# Binder mutations against mitochondrial inner membrane protease subunit 2

The target is mitochondrial inner membrane protease subunit 2 from Pentapetalae.

Target sequence: MARSNWLPFQLTHFQANLDMGTRNFLWDVAKKSFTFGLITFTISDYASILPVRGASMSPTFNPGTNTTFGSRTDDMVLVEKFCLTNYKFSHGDVVVFSSPSNYKERQIKRIIGLPGDWIGGPYSYDVVKVPKGHCWVEGDNSAFSLDSRSFGPVPLGLVRGRVTHIVWPPQRVGEVNRMVPQGRLSPN

Starting binder: DDDDDDDDEFIEIALIFLHYVKFKHAKEQGVFTDEMKEILEEILEYVKENLPEYYEYFKKLIKEVLQ

Co-folded model of the target and the binder:
Amino acid sequence: MARSNWLPFQLTHFQANLDMGTRNFLWDVAKKSFTFGLITFTISDYASILPVRGASMSPTFNPGTNTTFGSRTDDMVLVEKFCLTNYKFSHGDVVVFSSPSNYKERQIKRIIGLPGDWIGGPYSYDVVKVPKGHCWVEGDNSAFSLDSRSFGPVPLGLVRGRVTHIVWPPQRVGEVNRMVPQGRLSPN
Amino acid sequence: DDDDDDDDEFIEIALIFLHYVKFKHAKEQGVFTDEMKEILEEILEYVKENLPEYYEYFKKLIKEVLQ
Repeated sequence: MARSNWLPFQLTHFQANLDMGTRNFLWDVAKKSFTFGLITFTISDYASILPVRGASMSPTFNPGTNTTFGSRTDDMVLVEKFCLTNYKFSHGDVVVFSSPSNYKERQIKRIIGLPGDWIGGPYSYDVVKVPKGHCWVEGDNSAFSLDSRSFGPVPLGLVRGRVTHIVWPPQRVGEVNRMVPQGRLSPN
Repeated sequence: DDDDDDDDEFIEIALIFLHYVKFKHAKEQGVFTDEMKEILEEILEYVKENLPEYYEYFKKLIKEVLQ
């Protein structure tokens, strides 16, 4: 039987009697506790931090990358999982989902269409309706993106979270904006 | 030229964002506690002392939760 619910109470009581240097020590211990076991537990409950691989979402992520040459690292993003309680998404949300063609592979793409939307084809009168329980996803870098234009709508049950922020590298820290290119949605 | 400093900074930023997301959600659900408020205030003090280049950014995010 784990008594983990008493540890925060003990730490709070201790902190009332400690100086700033000791608080930094306790904060450092908390970071180390999250590196292996506690971070995995916390991440699986409500959020994850993941690298964005490849160029399919450039320039939103990994701008100027079609190269792995040199020392640049992939953007790291915050993925919130609260959206999975009701699957309420907005147009332009960026989501992580399991690949329809390979369940072990995760992809990051932008929601362009939601259930009931009409997505424009090569011509405006040639459209596809997004089925119930599905979304239509596209990479921001269409030339380098394998997405719904190739594999069709994605079942919402494959969505694993919504990307909200870039958290690393420091120069790129910020909120990810909702954006839908003009002309992709037909009015109903 | 110590890569450990970059790893520590990343871990700190990651932890701050994870707490922010959790407590923002708690505020939206109407279950935001005084303990959560104290934790966010301690995080902001930590950022001010240890991550000053991020202070104005996190102050903006955290103040919206605290109001």

All structures and binding effects here are model predictions, not experimental findings.

## Step 1: Glu9 to Phe, His25 to Asn

The binder takes phenylalanine in place of Glu9 and asparagine in place of His25, first-helix residues touching the target's Trp168 and Phe82, respectively. The predicted interaction suffers badly. No reliable pose emerges, though losing ring-to-ring contact with Phe82 may contribute.

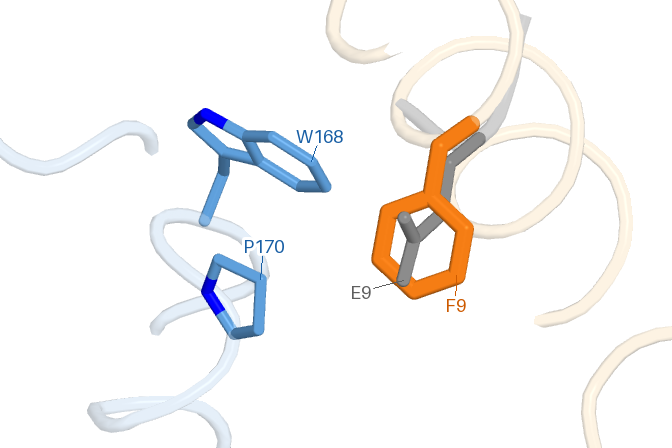
Phe9 (orange) and the original glutamate (gray), overlaid on the parent's pose near target Trp168 and Pro170 (blue). Only one of the repeated predictions is pictured each time, with dashes for its possible hydrogen bonds; only those that persist from model to model count as bonds in the text.

## Step 2: Tyr20 to Thr, Val21 to Leu

Threonine goes in place of Tyr20, which grazes the target's His165, and leucine in place of Val21, which meets its Tyr46 and Leu78. This pair greatly underperforms the parent in prediction. The model cannot place it confidently, leaving the cause unclear.

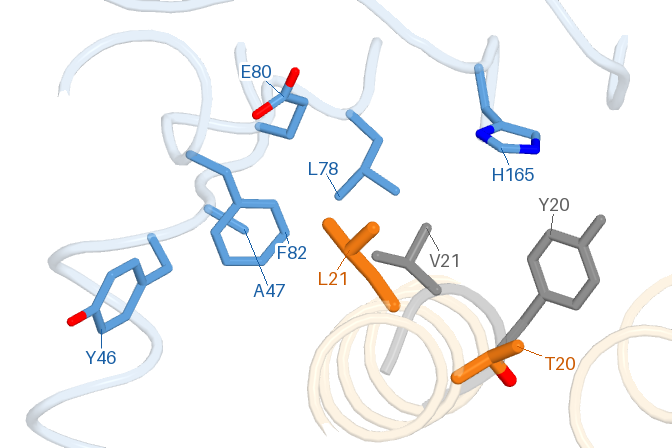
Thr20 and Leu21 with target Tyr46, Leu78 and His165.

## Step 3: Tyr46 to Gln, Tyr57 to Ser

Glutamine goes in place of the binder's second-helix Tyr46, and serine in place of third-helix Tyr57; these rings contact the target's Trp27 and Val173, respectively. Predicted binding is lower. Both replacements only brush the target, and the binder shifts, losing contacts with target Tyr46 and bringing its Glu64 near the like-charged target Glu175. Lost packing and repulsion may both matter.

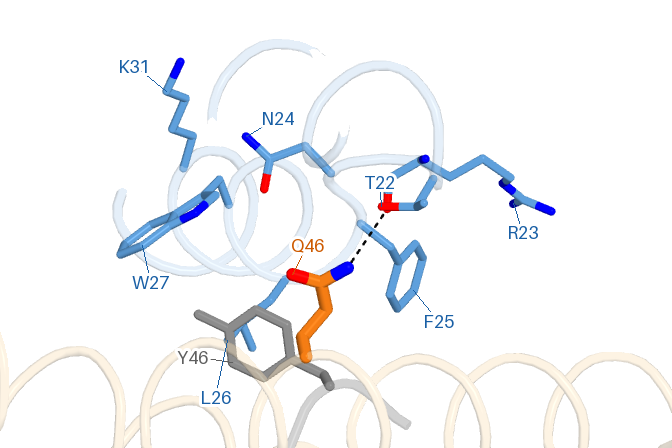
Binder Gln46 with target Arg23, Asn24 and Trp27.

## Step 4: Asp8 to Glu, Tyr54 to Leu

Glutamate goes in place of Asp8, which skims the target's Lys31, and leucine in place of third-helix Tyr54, which rests on its Pro170. The pair strengthens predicted binding and becomes the parent. Glu8 remains peripheral, while Leu54 meets target Val173. Binder Glu9 and Ile13 now reach Pro170, perhaps outweighing the loss of Leu18's backbone hydrogen bond to target Tyr46.

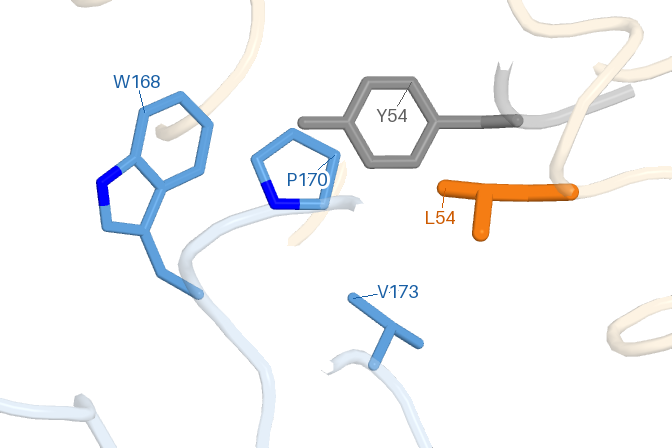
Leu54 with target Pro170 and Val173.

## Step 5: Glu9 to Ser, Leu54 to Val

Serine goes in place of Glu9, which touches the target's Trp168 and Pro170, and valine in place of Leu54, beside its Val173. The modelled interaction suffers. Ser9 keeps only Trp168, while Val54 contacts Pro170 and Val173. With Pro170 still covered, the contacts offer no clear explanation.

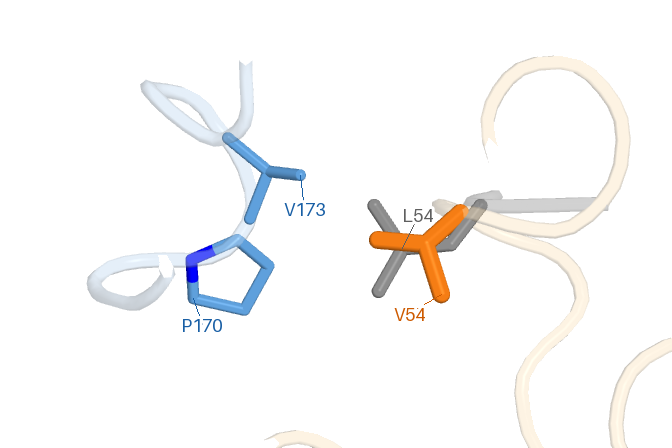
Val54 near target Pro170 and Val173, with the parent overlaid on the new pose.

## Step 6: Ile13 to Met, Glu42 to Gln

Methionine goes in place of Ile13, which lies against the target's Val167, Trp168 and Pro170, and glutamine in place of second-helix Glu42, which has no lasting contact. The variant falls far below the parent in prediction. Gln42 stays uninvolved, while Met13 trades Val167 and Pro170 for Val173. Isoleucine's compact shape may suit this nonpolar patch better.

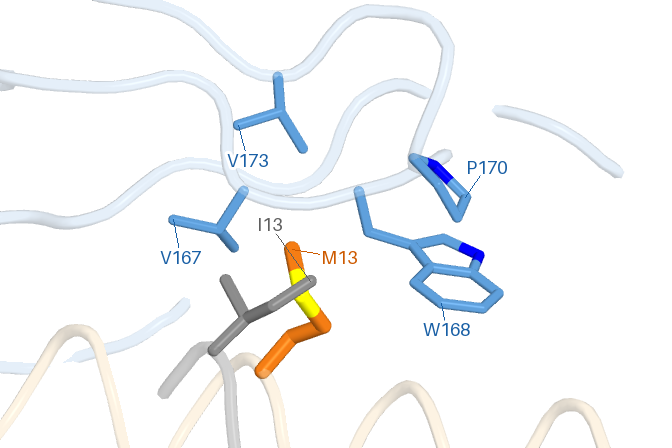
Met13 with target Val167, Trp168, Pro170 and Val173.

## Step 7: Ala14 to Glu, His25 to Thr

Glutamate goes in place of Ala14, just touching the target's Ile49, and threonine in place of His25, against its Phe82. Computed binding is much lower. No dependable pose results; a charge beside nonpolar Ile49 or the missing histidine ring could be responsible.

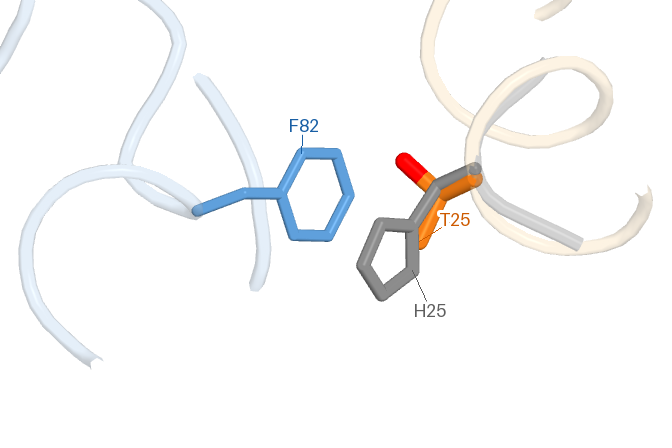
Thr25 near target Phe82, overlaid on the parent's pose.

## Step 8: Ile13 to Glu, Tyr20 to Arg

Glutamate goes in place of Ile13, on the target's Val167, Trp168 and Pro170, and arginine in place of Tyr20, at the edge of its His165. These mutations sharply weaken predicted binding. The pose is uncertain, but burying a carboxylate in that nonpolar patch would probably be costly.

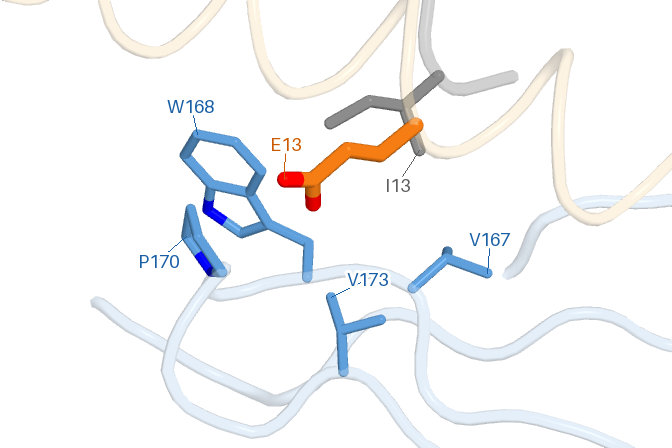
Glu13 with target Val167, Trp168 and Pro170.

## Step 9: Leu15 to Ser, Leu18 to Met

Serine goes in place of Leu15, now without a lasting contact, and methionine in place of Leu18, which touches the target's Ile49. The predicted interaction benefits, and both mutations are kept. Ser15 stays uninvolved, while Met18 reaches target Tyr46, Ala47 and Ile49 and restores the backbone hydrogen bond to Tyr46. Its flexible chain may let the helix settle better, although the serine could also contribute.

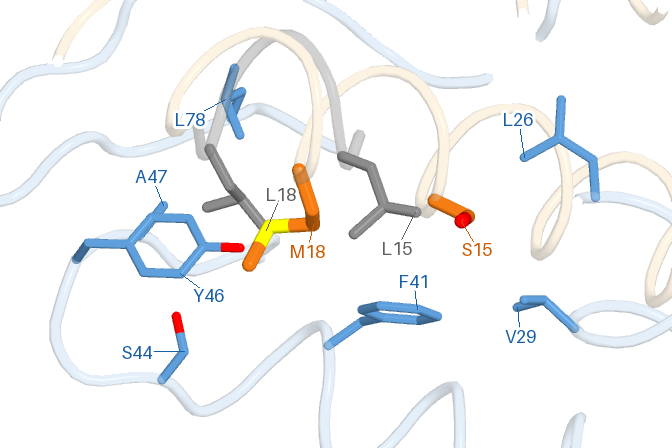
Ser15 and Met18 with target Leu26, Tyr46 and Ala47.

## Step 10: Val21 to Ile, Leu61 to Met

Isoleucine goes in place of Val21, against the target's Tyr46 and Leu78, and methionine in place of third-helix Leu61, which brushes its His165 and Glu175. This variant outperforms the parent in prediction and succeeds it. Met61 only grazes His165, while Ile21 keeps both contacts and adds target Glu80. The extra carbon plausibly fills space while preserving valine's branching next to the backbone.

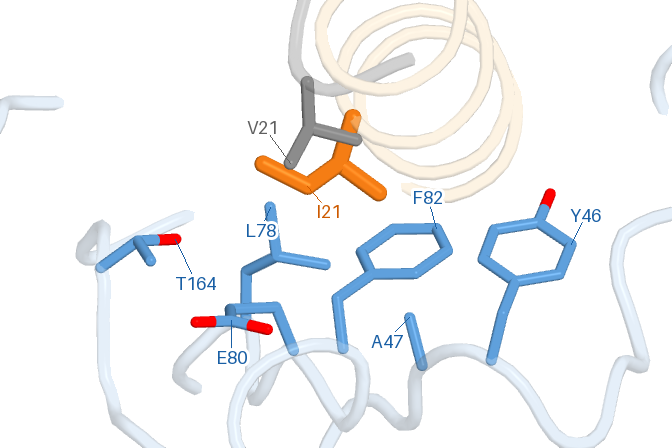
Ile21 with target Tyr46, Leu78 and Glu80.

## Step 11: Ile21 to Tyr, Tyr57 to Phe

Tyrosine goes in place of Ile21, which contacts the target's Tyr46, Leu78 and Glu80, and phenylalanine in place of Tyr57, on its Val173 and Gly174. Expected binding is far lower. Phe57 keeps its partners, but Tyr21 reaches only target Glu80 and Phe82, and Met18 loses both packing and hydrogen bonding with Tyr46. The bulky ring at 21 may displace the helix.

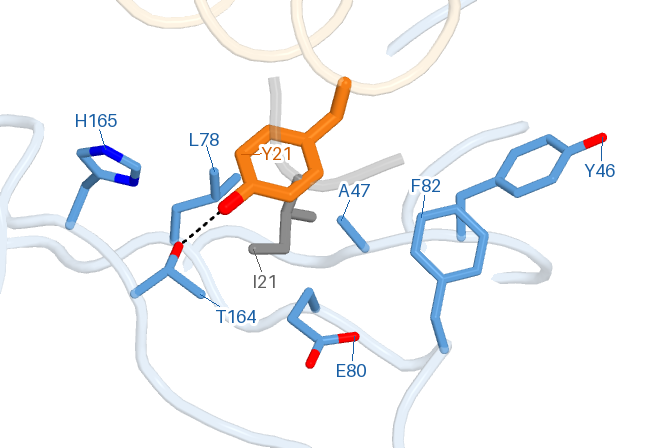
Tyr21 with target Tyr46, Leu78, Glu80 and Phe82.

## Step 12: Met18 to Val, Tyr57 to Gln

Valine goes in place of Met18, which spans the target's Tyr46, Ala47 and Ile49, and glutamine in place of Tyr57, over its Val173 and Gly174. The pair weakens modelled binding. Val18 meets target Leu38, Thr42 and Tyr46, losing the hydrogen bond. Gln57 gives up Gly174 but hydrogen-bonds to Val173's backbone, which apparently cannot offset the losses.

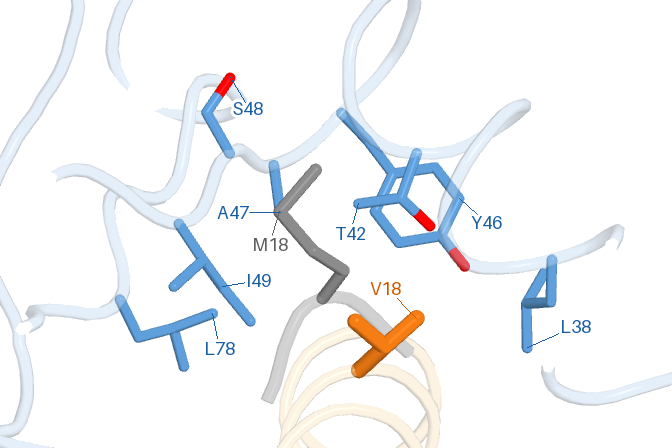
Val18 with target Leu38, Thr42, Tyr46 and Ile49.

## Step 13: Ile13 to Leu, Tyr20 to Ser

Leucine goes in place of Ile13, on the target's Val167, Trp168 and Pro170, and serine in place of Tyr20, now resting on its His165. The predicted interaction suffers greatly. No trustworthy pose appears; either altered branching at 13 or the missing ring at 20 could explain this.

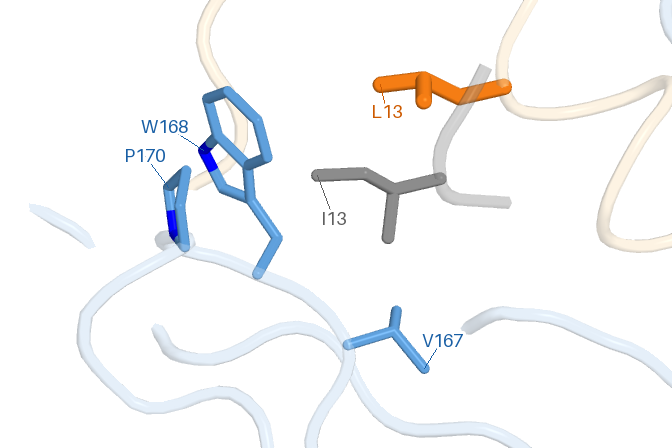
Leu13 near target Val167, Trp168 and Pro170, overlaid on the parent's pose.

## Step 14: Phe17 to Met, Ile21 to Leu

Methionine goes in place of Phe17, which covers the target's Leu78, His165, Val167 and Val173, and leucine in place of Ile21, against its Tyr46, Leu78 and Glu80. The variant underperforms the parent in prediction. Met17 retains only His165 and Val167, and Leu21 exchanges Tyr46 for Phe82. A slender chain probably cannot match the ring's coverage.

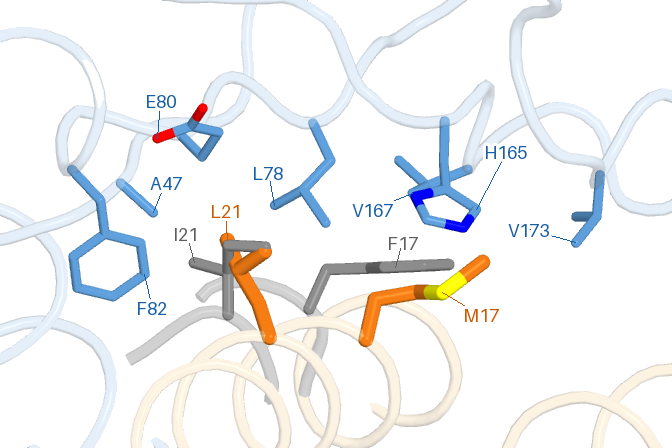
Met17 and Leu21 with target Leu78, Phe82, His165 and Val167.

## Step 15: Phe10 to Ile, Leu54 to Phe

Isoleucine goes in place of Phe10, which bridges the target's Ile49, Met76 and Trp168, and phenylalanine in place of Leu54, now barely reaching its Pro170 and Val173. Predicted binding is much lower. Ile10 keeps only Trp168, and Phe54 settles on Pro170 as binder Ile13 loses it. Reduced reach at 10 and crowding at 54 are both plausible causes.

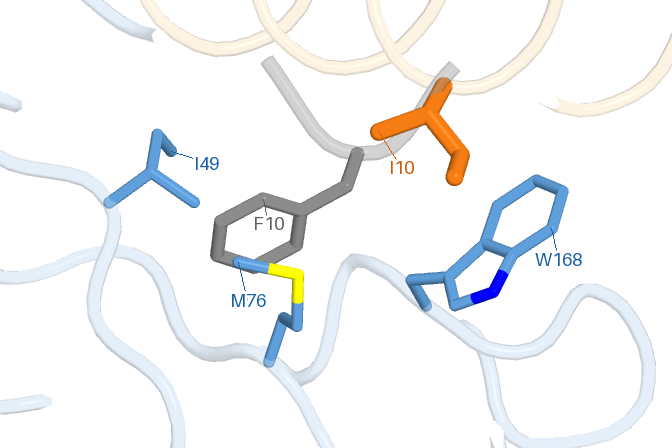
Ile10 with target Ile49, Met76 and Trp168.

## The final design

The best design comes from step 10 and carries Glu8, Ser15, Met18, Ile21, Leu54 and Met61. It is predicted to bind far better than the starting binder, with a confidently modelled interface.

Final binder: DDDDDDDEEFIEIASIFMHYIKFKHAKEQGVFTDEMKEILEEILEYVKENLPELYEYFKKMIKEVLQ

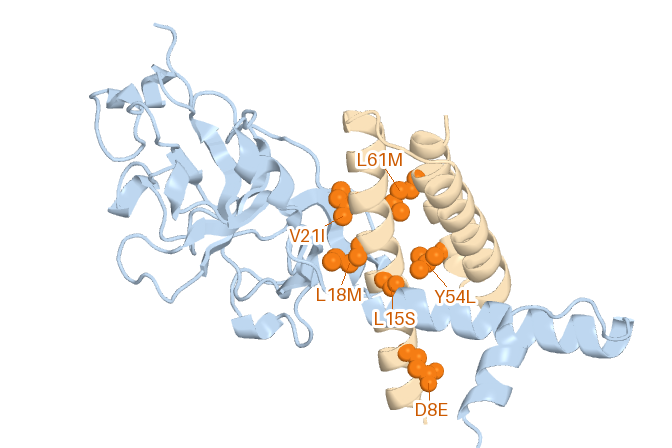
The final complex, with the target pale blue, the binder pale orange and mutated side chains as orange spheres.

## What this target wants

The predictions favor a largely nonpolar face on the binder's first helix, laid against the target's strands. Phe10 and Phe17 supply broad rings, the first over target Ile49, Met76 and Trp168, the second over Leu78, His165, Val167 and Val173. Isoleucine suits position 13, against Val167, Trp168 and Pro170, and position 21, against Tyr46, Leu78 and Glu80. Flexible Met18 spans target Tyr46, Ala47 and Ile49 and makes a backbone hydrogen bond.

Around this core, the predictions favor keeping the binder's Tyr20, His25 and Tyr57 on target His165, Phe82 and Val173, respectively, with medium-sized leucine at 54. They disfavor charge at 13 or 14, smaller side chains at 10, 17 or 18, a bulky ring at 21, and even leucine at 13 or 21. Because every mutation comes with a partner, each single-position preference remains an inference.